Engineer: The target is a DUF29 domain-containing protein from Endozoicomonas, possibly just one domain of it: MKDLYETDYYRWVEQQKEYLTNRQFDQLDVDNLIGEIDDMGSELDTLESRLTTLLLHLLKYDYQVRILNPILPEPYNCRDWMATIDRTRIAIRKLLKKRPHLKSMLNISMNEAYPDGKLLAIKEMNRYVMKHQQLDEHSFPEICPWTFDQVMEEDWLPSSY

The starting nanobody, numbered sequentially rather than by an antibody scheme, is: QVQLVESGGGLVQAGDSLRLSCAASGLTISNYYLGWFRQAPGREREFVASIDPDGSRIYGTDSVKGRFAISRDNAKNTMYLQMNSLKPEDTAVYYCAAVQVEADPNIKLYWGQGTQVTVSS

Backbone model:
């Protein structure tokens, strides 16, 4: 039985569920169960981190195209940001395919990721292109303006003016 | 200290004309790309029109083409937006902006405080 976790993971899962259902607590594989619970926490942190990166770049793209590019002599084409958006979308899709139960946490993870994504967008825009412009908390919406489905739509980018 | 101050906003009827002014102090507009933006309640700030330092290039968003004209008077250190054939959908706070692009990646961007334009049907 100690080897079942390593040799037949799905059978091990059904066995642990049976023990819990029948209150056979003395038969639980406690060490491996704790490891699985730790992995779930790590997967949520990973989802939040990737959503933070995605939202950060969508916010920078939106501000650059809507506000800065129309009055700049040489508009920035945002190629590096679009590449990061594409790679991050792929990484999120792979995570959700591997761990489908995370799909119940998408709204929470978006709400957790947006404040950090917004803060980073402000700091990054102020550092490299905006020395004399002061972006602040009012430069971006207080609440995320997009849904998970919108930000994950292939090739979607925020509207230009 | 740098200031951009908009004026000329107000309440008008659909079809009316209005001229906005943006007076600059603390900077010389002849070195700047100038622009007008607008923000309606509950909407994102959007581009309206822009003009190069020497006036050689003028851009305007599609919804205002043929109706709005941006101009600059470097001697008065002032930029203008002539708004003709106003529509209720032009109702917004209008902001002027000034951008000077330095040789390095640093950008000098300044905003005015805004002036309200309200167009009733």
């Amino acid at each position: 039985m100690k080897d079942l976790y390593e040799t037949d993971y799905y059978r091990w899962v059904e066995q642990q569920k049976e023990y819990l259902t029948n209150r056979q607590f003395d038969q639980l594989d406690v060490d491996n169960l704790i490891g699985e619970i730790d992995d779930m926490g790590s997967e949520l942190d990973t989802l939040e981190s990737r959503l933070t990166t995605l939202l950060l770049h969508l916010l920078k793209y939106d501000y650059q195209v809507r506000i800065l590019n129309p009055i700049l002599p040489e508009p920035y084409n945002c190629r590096d940001w679009m590449a990061t958006i594409d790679r991050t979308r792929i990484a999120i899709r792979k995570l959700l395919k591997k761990r489908p139960h995370l799909k119940s946490m998408l709204n929470i993870s978006m709400n957790e990721a947006y404040p950090d994504g917004k803060l980073l967008a402000i700091k990054e825009m102020n550092r490299y292109v905006m020395k004399h412009q002061q972006l602040d908390e009012h430069s971006f919406p207080e609440i995320c303006p997009w849904t998970f489905d919108q930000v994950m739509e292939e090739d979607w980018l925020p509207s230009s003016y | 200290q740098v200031q951009l101050v908009e004026s000329g906003g107000g309440l008008v009827q659909a079809g009316d004309s209005l001229r906005l002014s943006c007076a600059a102090s603390g900077l010389t507009i002849s070195n700047y790309y100038l622009g007008w933006f607008r923000q309606a309640p509950g909407r994102e700030r959007e581009f309206v029109a822009s003009i190069d330092p020497d006036g050689s290039r003028i851009y305007g968003t599609d919804s205002v083409k043929g109706r709005f004209a941006i101009s600059r008077d470097n001697a008065k250190n002032t930029m203008y937006l002539q708004m003709n054939s106003l529509k209720p959908e032009d109702t917004a706070v209008y902001y002027c902006a000034a951008v000077q692009v330095e040789a390095d990646p640093n950008i000098k961007l300044y905003w005015g405080q805004g002036t309200q334009v309200t167009v009733s049907s």

Where does it sit?

Analyst: On the target's helical residues R66 and I67, the loop from P70 to P73, and a second stretch around Q133. The binder's framework covers the helical patch, while its CDRs meet the first loop. All structures here are computed, and each effect comes from comparing predicted interfaces, not from measurement.

Engineer: The binder's V99, in CDR3, rests against target I71. Gain, loss or no change from V99T?

Analyst: A predicted loss, with no reliable pose. Threonine has valine's shape but swaps a methyl for a hydroxyl, which probably suits that nonpolar neighbor poorly. The starting design remains the incumbent.

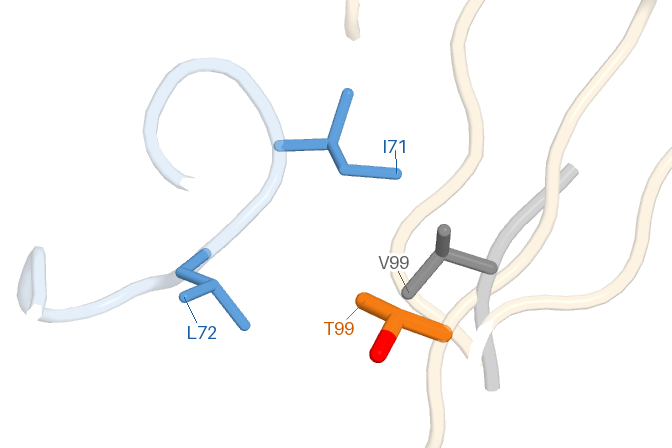
V99T beside target I71 and L72, with the old side chain gray, the new one orange and target residues blue. Dashes in these pictures mark polar contacts in a single prediction; some don't hold up in repeat predictions, and the text doesn't count them.

Engineer: In CDR3, P105 grazes target Y128, and L109 grazes target L68, M130, H132 and Q133. Does P105D+L109V improve binding?

Analyst: No, predicted binding is worse and the pose uncertain. Losing proline's rigidity or shortening the leucine could each matter. Neither is kept.

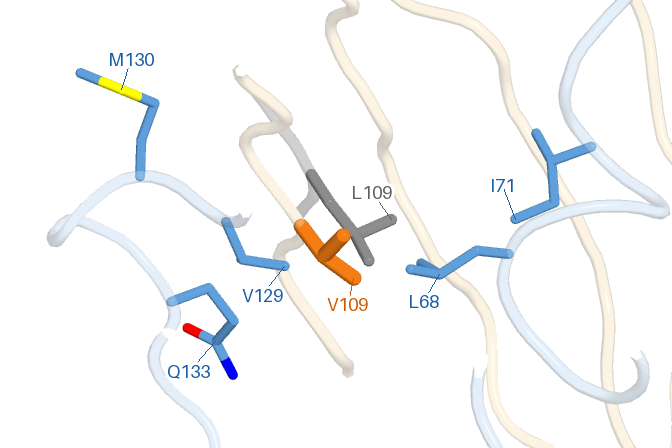
L109V near target L68, I71, V129, M130 and Q133.

Engineer: CDR3's I107 leans on target L72. Would you expect I107M to loosen the hold?

Analyst: Yes, the modelled hold loosens, with no dependable pose, so isoleucine stays. Methionine is also hydrophobic, which suggests that isoleucine's stiffer, branched shape matters.

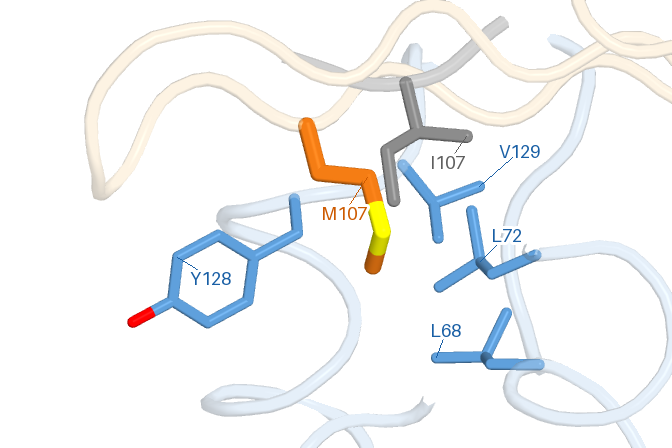
I107M among target L68, L72, Y128 and V129.

Engineer: P53, in CDR2, has no consistent target contact. Gain, loss or no change from P53K?

Analyst: A predicted gain, making this the incumbent. The lysine has no consistent contact either, so the contacts don't explain it.

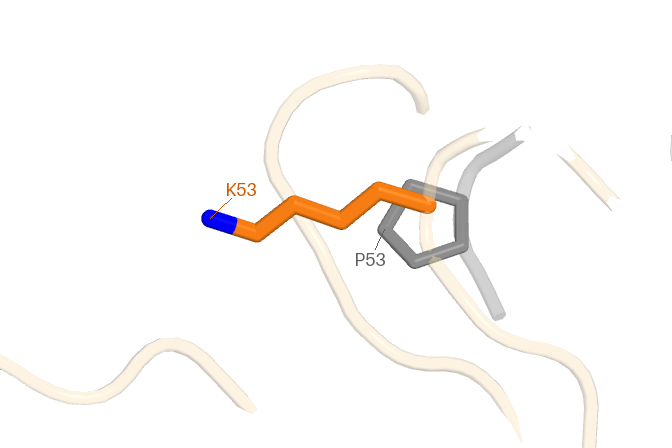
P53K, with no target residue close enough to draw.

Engineer: CDR1's Y33 lies against target P73, and the binder's P105 now rests on target Y128. Does Y33D+P105Y improve binding?

Analyst: No, it's predicted to be roughly neutral, and the incumbent stands. D33 only brushes target I71 and P73, and Y105 brushes Y128. The binder's F37 takes over from S50 against I71, and its Y110 meets Q133, perhaps offsetting the lost packing.

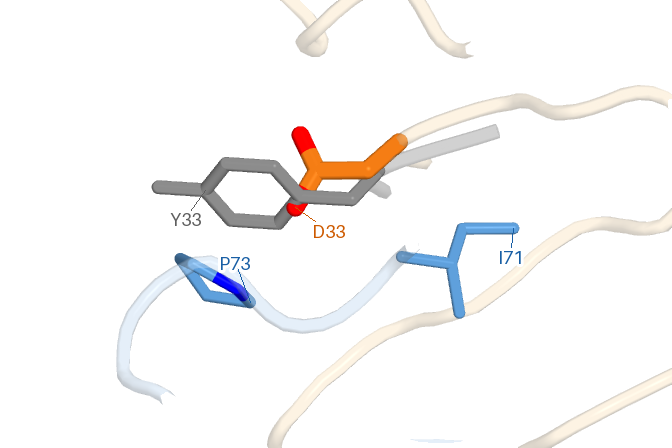
Y33D beside target I71 and P73.

Engineer: CDR2's D52 makes no lasting contact with the target. Would you expect D52N to loosen the hold?

Analyst: No, the computed hold is about the same. Asparagine also stays clear of the target, so this charge seems to matter little. D52 remains.

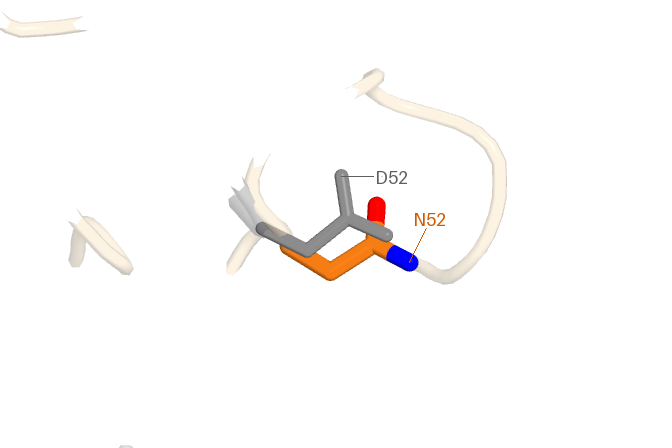
D52N, with no target residue within drawing range.

Engineer: The binder's N106 sits against target M130, and its L109 against target V129. Gain, loss or no change from N106K+L109Q?

Analyst: A large predicted loss, without a trustworthy pose, so both are dropped. A polar amide may fit badly beside V129, but the pair can't be separated.

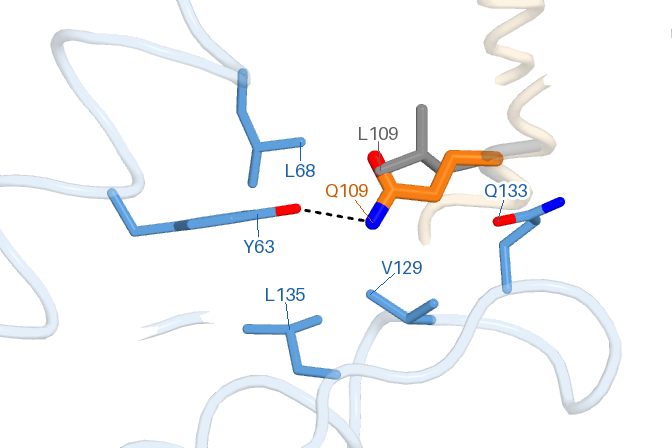
L109Q near target Y63, L68, V129, Q133 and L135.

Engineer: CDR1's L34 skims target I71. The binder's I107 now touches target L72 and Y128 and hydrogen-bonds, backbone to backbone, with Y128 and M130. Does L34T+I107L improve binding?

Analyst: No, it's predicted to bind worse, with no settled pose. Isoleucine favors an extended backbone more than leucine does, which may help that pairing, though L34T could also disturb the fold. The incumbent stays.

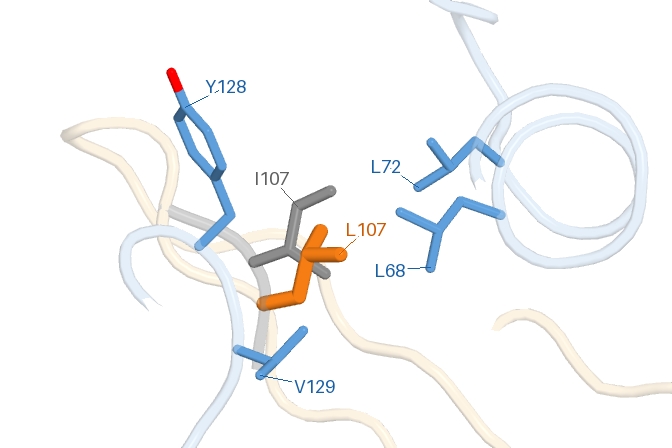
I107L among target L68, L72, Y128 and V129.

Engineer: CDR1's G35 just reaches target I71. CDR2's S50 touches I71 too and hydrogen-bonds to the backbone of target P70. Would you expect G35E+S50V to loosen the hold?

Analyst: Yes, greatly, in a prediction that finds no convincing pose. Valine lacks the hydroxyl for that bond, and glutamate puts bulk and charge beside a hydrophobic residue. Either could be responsible, and neither carries forward.

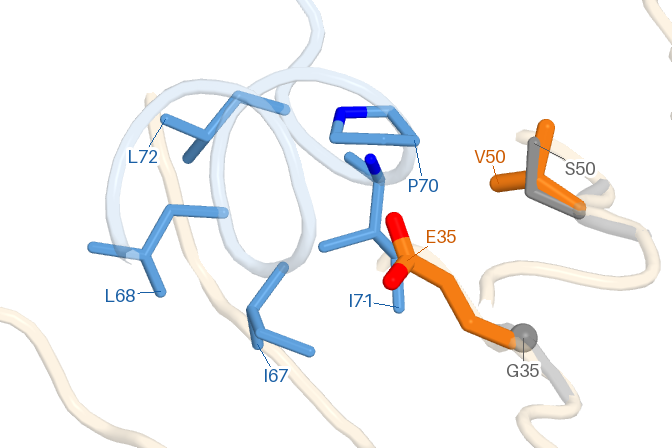
G35E+S50V laid onto the incumbent's pose, near target I67, L68, P70, I71 and L72.

Engineer: The binder's V99 still contacts target I71, and its N106 target M130. Gain, loss or no change from V99L+N106K?

Analyst: A predicted gain, and a new incumbent. L99 reaches both target I71 and L72, while K106 keeps M130. The binder's I107 trades L72 for L68 and V129, its K108 meets M130, and its W111 lets go of Q133. Leucine plausibly fills the hydrophobic patch better, though the mutations aren't tested apart. Since K106 is tolerated here, L109Q becomes the likelier cause of the earlier loss.

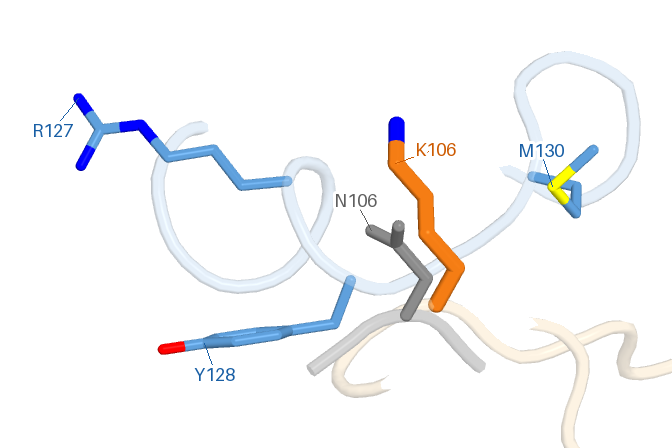
N106K beside target R127, Y128 and M130.

Engineer: The binder's P105 rests on target Y128. Does P105E improve binding?

Analyst: No, it's roughly neutral in the prediction and isn't kept. Glutamate only skims Y128, and the binder's I107 loses target L68 and V129. Proline's packing appears dispensable.

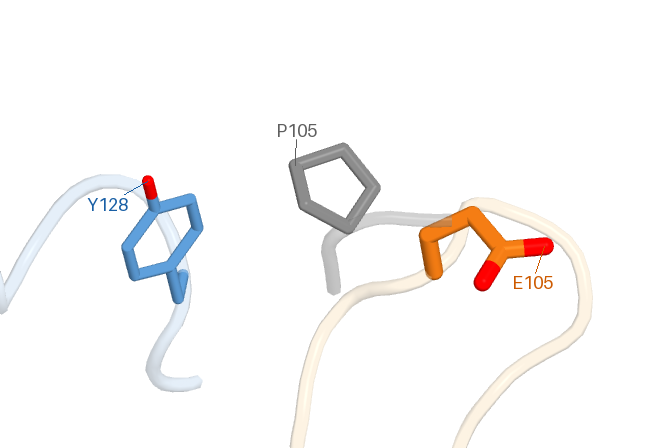
P105E beside target Y128.

Engineer: CDR2's I58 has no regular target contact, and CDR3's K108 lies on target M130. Would you expect I58T+K108D to loosen the hold?

Analyst: No, it's predicted to tighten, and this becomes the incumbent. T58 stays clear, while D108 packs against target H132 and hydrogen-bonds to its side chain and backbone. A short carboxylate is a good acceptor for those groups, making it the likelier contributor, though it isn't isolated.

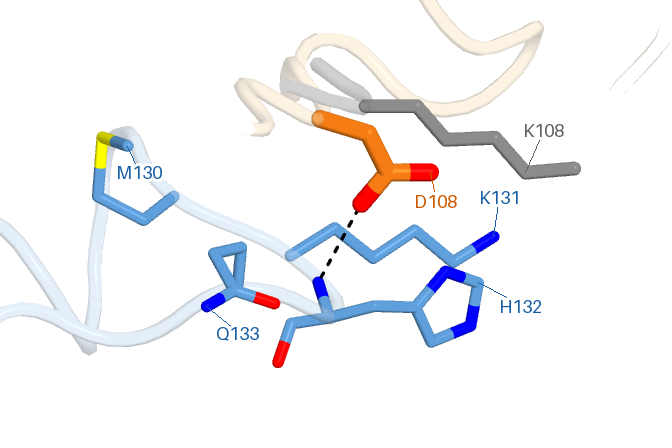
K108D beside target M130, K131, H132 and Q133.

Engineer: The binder's L99 covers target I71 and L72. Its I107 touches target L68, V129 and M130, pairing backbones with V129 and K131. Its L109 lightly borders target Y63, I67, L68, I71, M130 and Q133. Gain, loss or no change from L99N+I107L+L109K?

Analyst: A large predicted loss, with no reliable pose. An amide and a charge enter mostly nonpolar surroundings while the paired strand changes too, so blame can't be assigned. The incumbent stands.

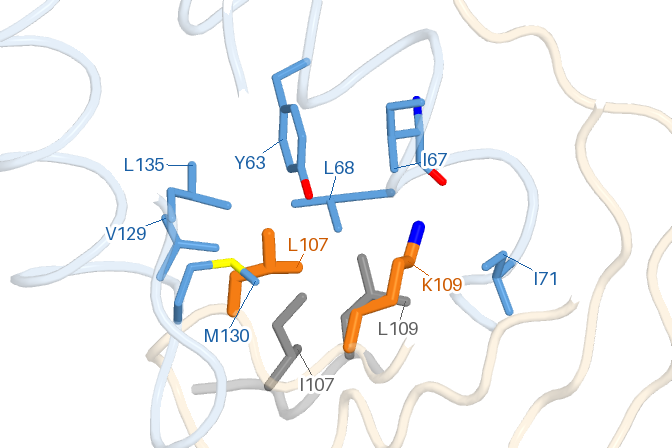
I107L+L109K laid onto the incumbent's pose, near target Y63, I67, L68, I71, V129 and M130.

Engineer: The binder's L99 spans target I71 and L72, its D108 bonds to target H132, and its P105 now lacks a steady partner. Does L99V+P105G+D108L improve binding?

Analyst: No, modelled binding is worse, so none is kept. V99 reaches only I71, G105 has no steady partner, and L108 lies on target M130 without the H132 bonds. The binder's I107 slips from target L68 and V129 back to L72. Lost reach and lost hydrogen bonds may both count.

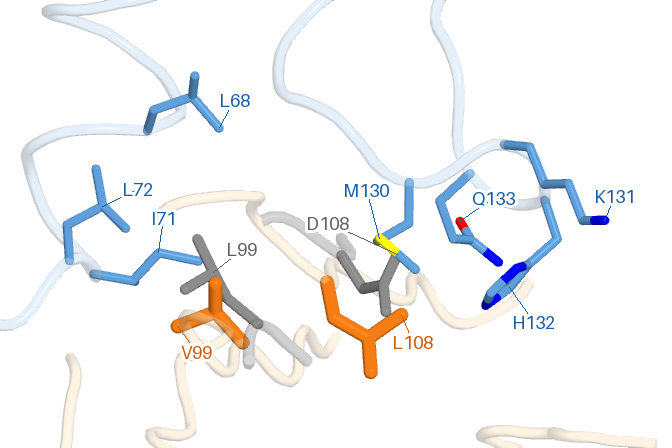
L99V+D108L near target I71, L72, M130 and H132.

Engineer: The binder's K106 runs along target Y128 through K131 and hydrogen-bonds to R127's backbone. Its I107 touches target L68, V129 and M130, with backbone bonds to V129 and K131. Would you expect K106G+I107L to loosen the hold?

Analyst: Yes, the prediction is looser, and the incumbent stays. G106 merely brushes Y128. L107 touches target L68, L72 and V129, but the backbone pairing disappears. Hydrophobic contact apparently can't replace that pairing and lysine's long reach.

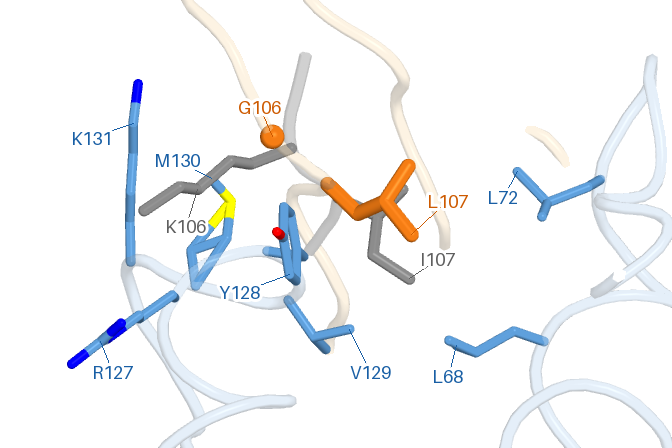
K106G+I107L near target L68, L72 and R127 through K131.

Engineer: The binder's L99 sits against target I71 and L72. Gain, loss or no change from L99E?

Analyst: A large predicted loss, with no credible pose, so leucine stays. Burying a carboxylate against those hydrocarbon side chains probably strips away its water with nothing in return.

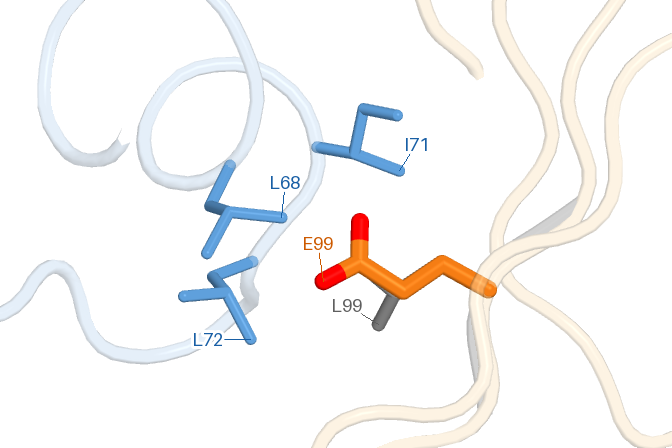
L99E laid onto the incumbent's pose, near target L68, I71 and L72.

Engineer: With the binder's L99 on target I71 and L72, and its D108 bonded to target H132, does L99V+D108Y improve binding?

Analyst: No, it's predicted to be worse, and both are discarded. V99 loses L72, and Y108 rests on target M130 instead of H132. The binder's K106 loses its bond to R127, and its I107 exchanges L68 and V129 for Y128. Tyrosine seems a poor substitute for aspartate, but the shorter valine may share the blame.

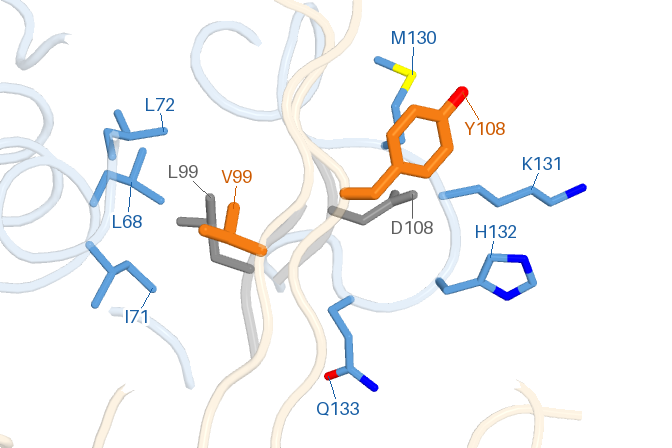
L99V+D108Y near target I71, L72, M130 and H132.

Engineer: CDR3's E102 touches target K131, while CDR1's N31 and CDR3's P105 have no stable contacts. Would you expect N31T+E102Y+P105G to loosen the hold?

Analyst: No, the computed hold tightens, giving a new incumbent. Y102 packs against target K131 and H132 and hydrogen-bonds to H132, while T31 and G105 stay clear. The binder's D104 gains a salt bridge with K131, its D108 a bond to Q133's backbone, and its S50 contact with I71. Tyrosine's ring and hydroxyl suit that polar loop, and glycine may let CDR3 settle, but no single mutation can be credited.

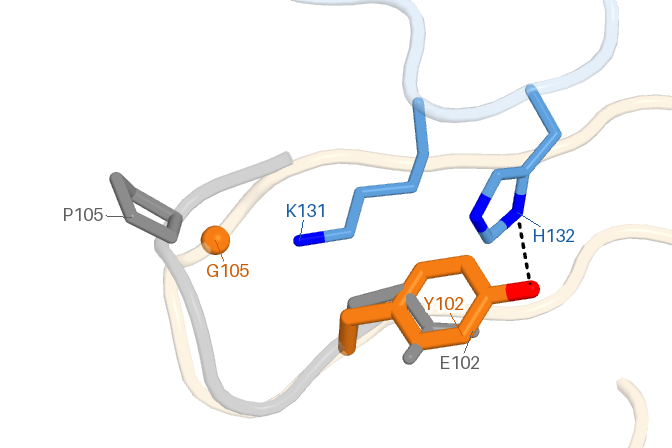
E102Y+P105G, with target K131 and H132.

Engineer: Which design comes out best overall?

Analyst: That one, carrying N31T+P53K+I58T+V99L+E102Y+P105G+N106K+K108D. Its interface is confidently modelled, and it is predicted to bind far better than the start: QVQLVESGGGLVQAGDSLRLSCAASGLTISTYYLGWFRQAPGREREFVASIDKDGSRTYGTDSVKGRFAISRDNAKNTMYLQMNSLKPEDTAVYYCAALQVYADGKIDLYWGQGTQVTVSS

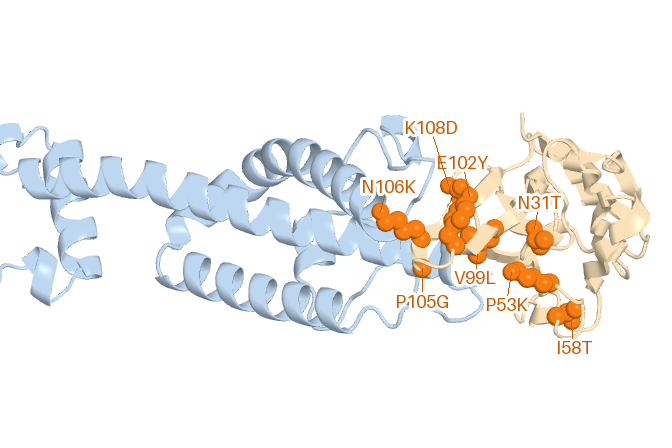
The whole final complex, with the target pale blue, the binder pale orange and changed side chains as orange spheres.

Engineer: What does this target want from a binder?

Analyst: The predictions favor hydrophobic cover for target I67, L68, I71 and L72, supplied by the binder's F37, F47, W111, L99 and I107. Alongside, the binder's E44 forms a salt bridge with target R66, and its S50 bonds to P70's backbone.

Along target R127 to Q133, they favor a CDR3 that pairs backbones through I107, with a long lysine at 106. Its polar partners for target K131, H132 and Q133 are tyrosine at 102 and aspartates at 104 and 108. Binder positions 52 and 105 look tolerant.

The clearest things to avoid are polar or charged residues at 99 and methionine at 107. On evidence from combined mutations only, the predictions also favor keeping L109, G35 and S50, and avoiding leucine at 107 and bulky replacements for D108.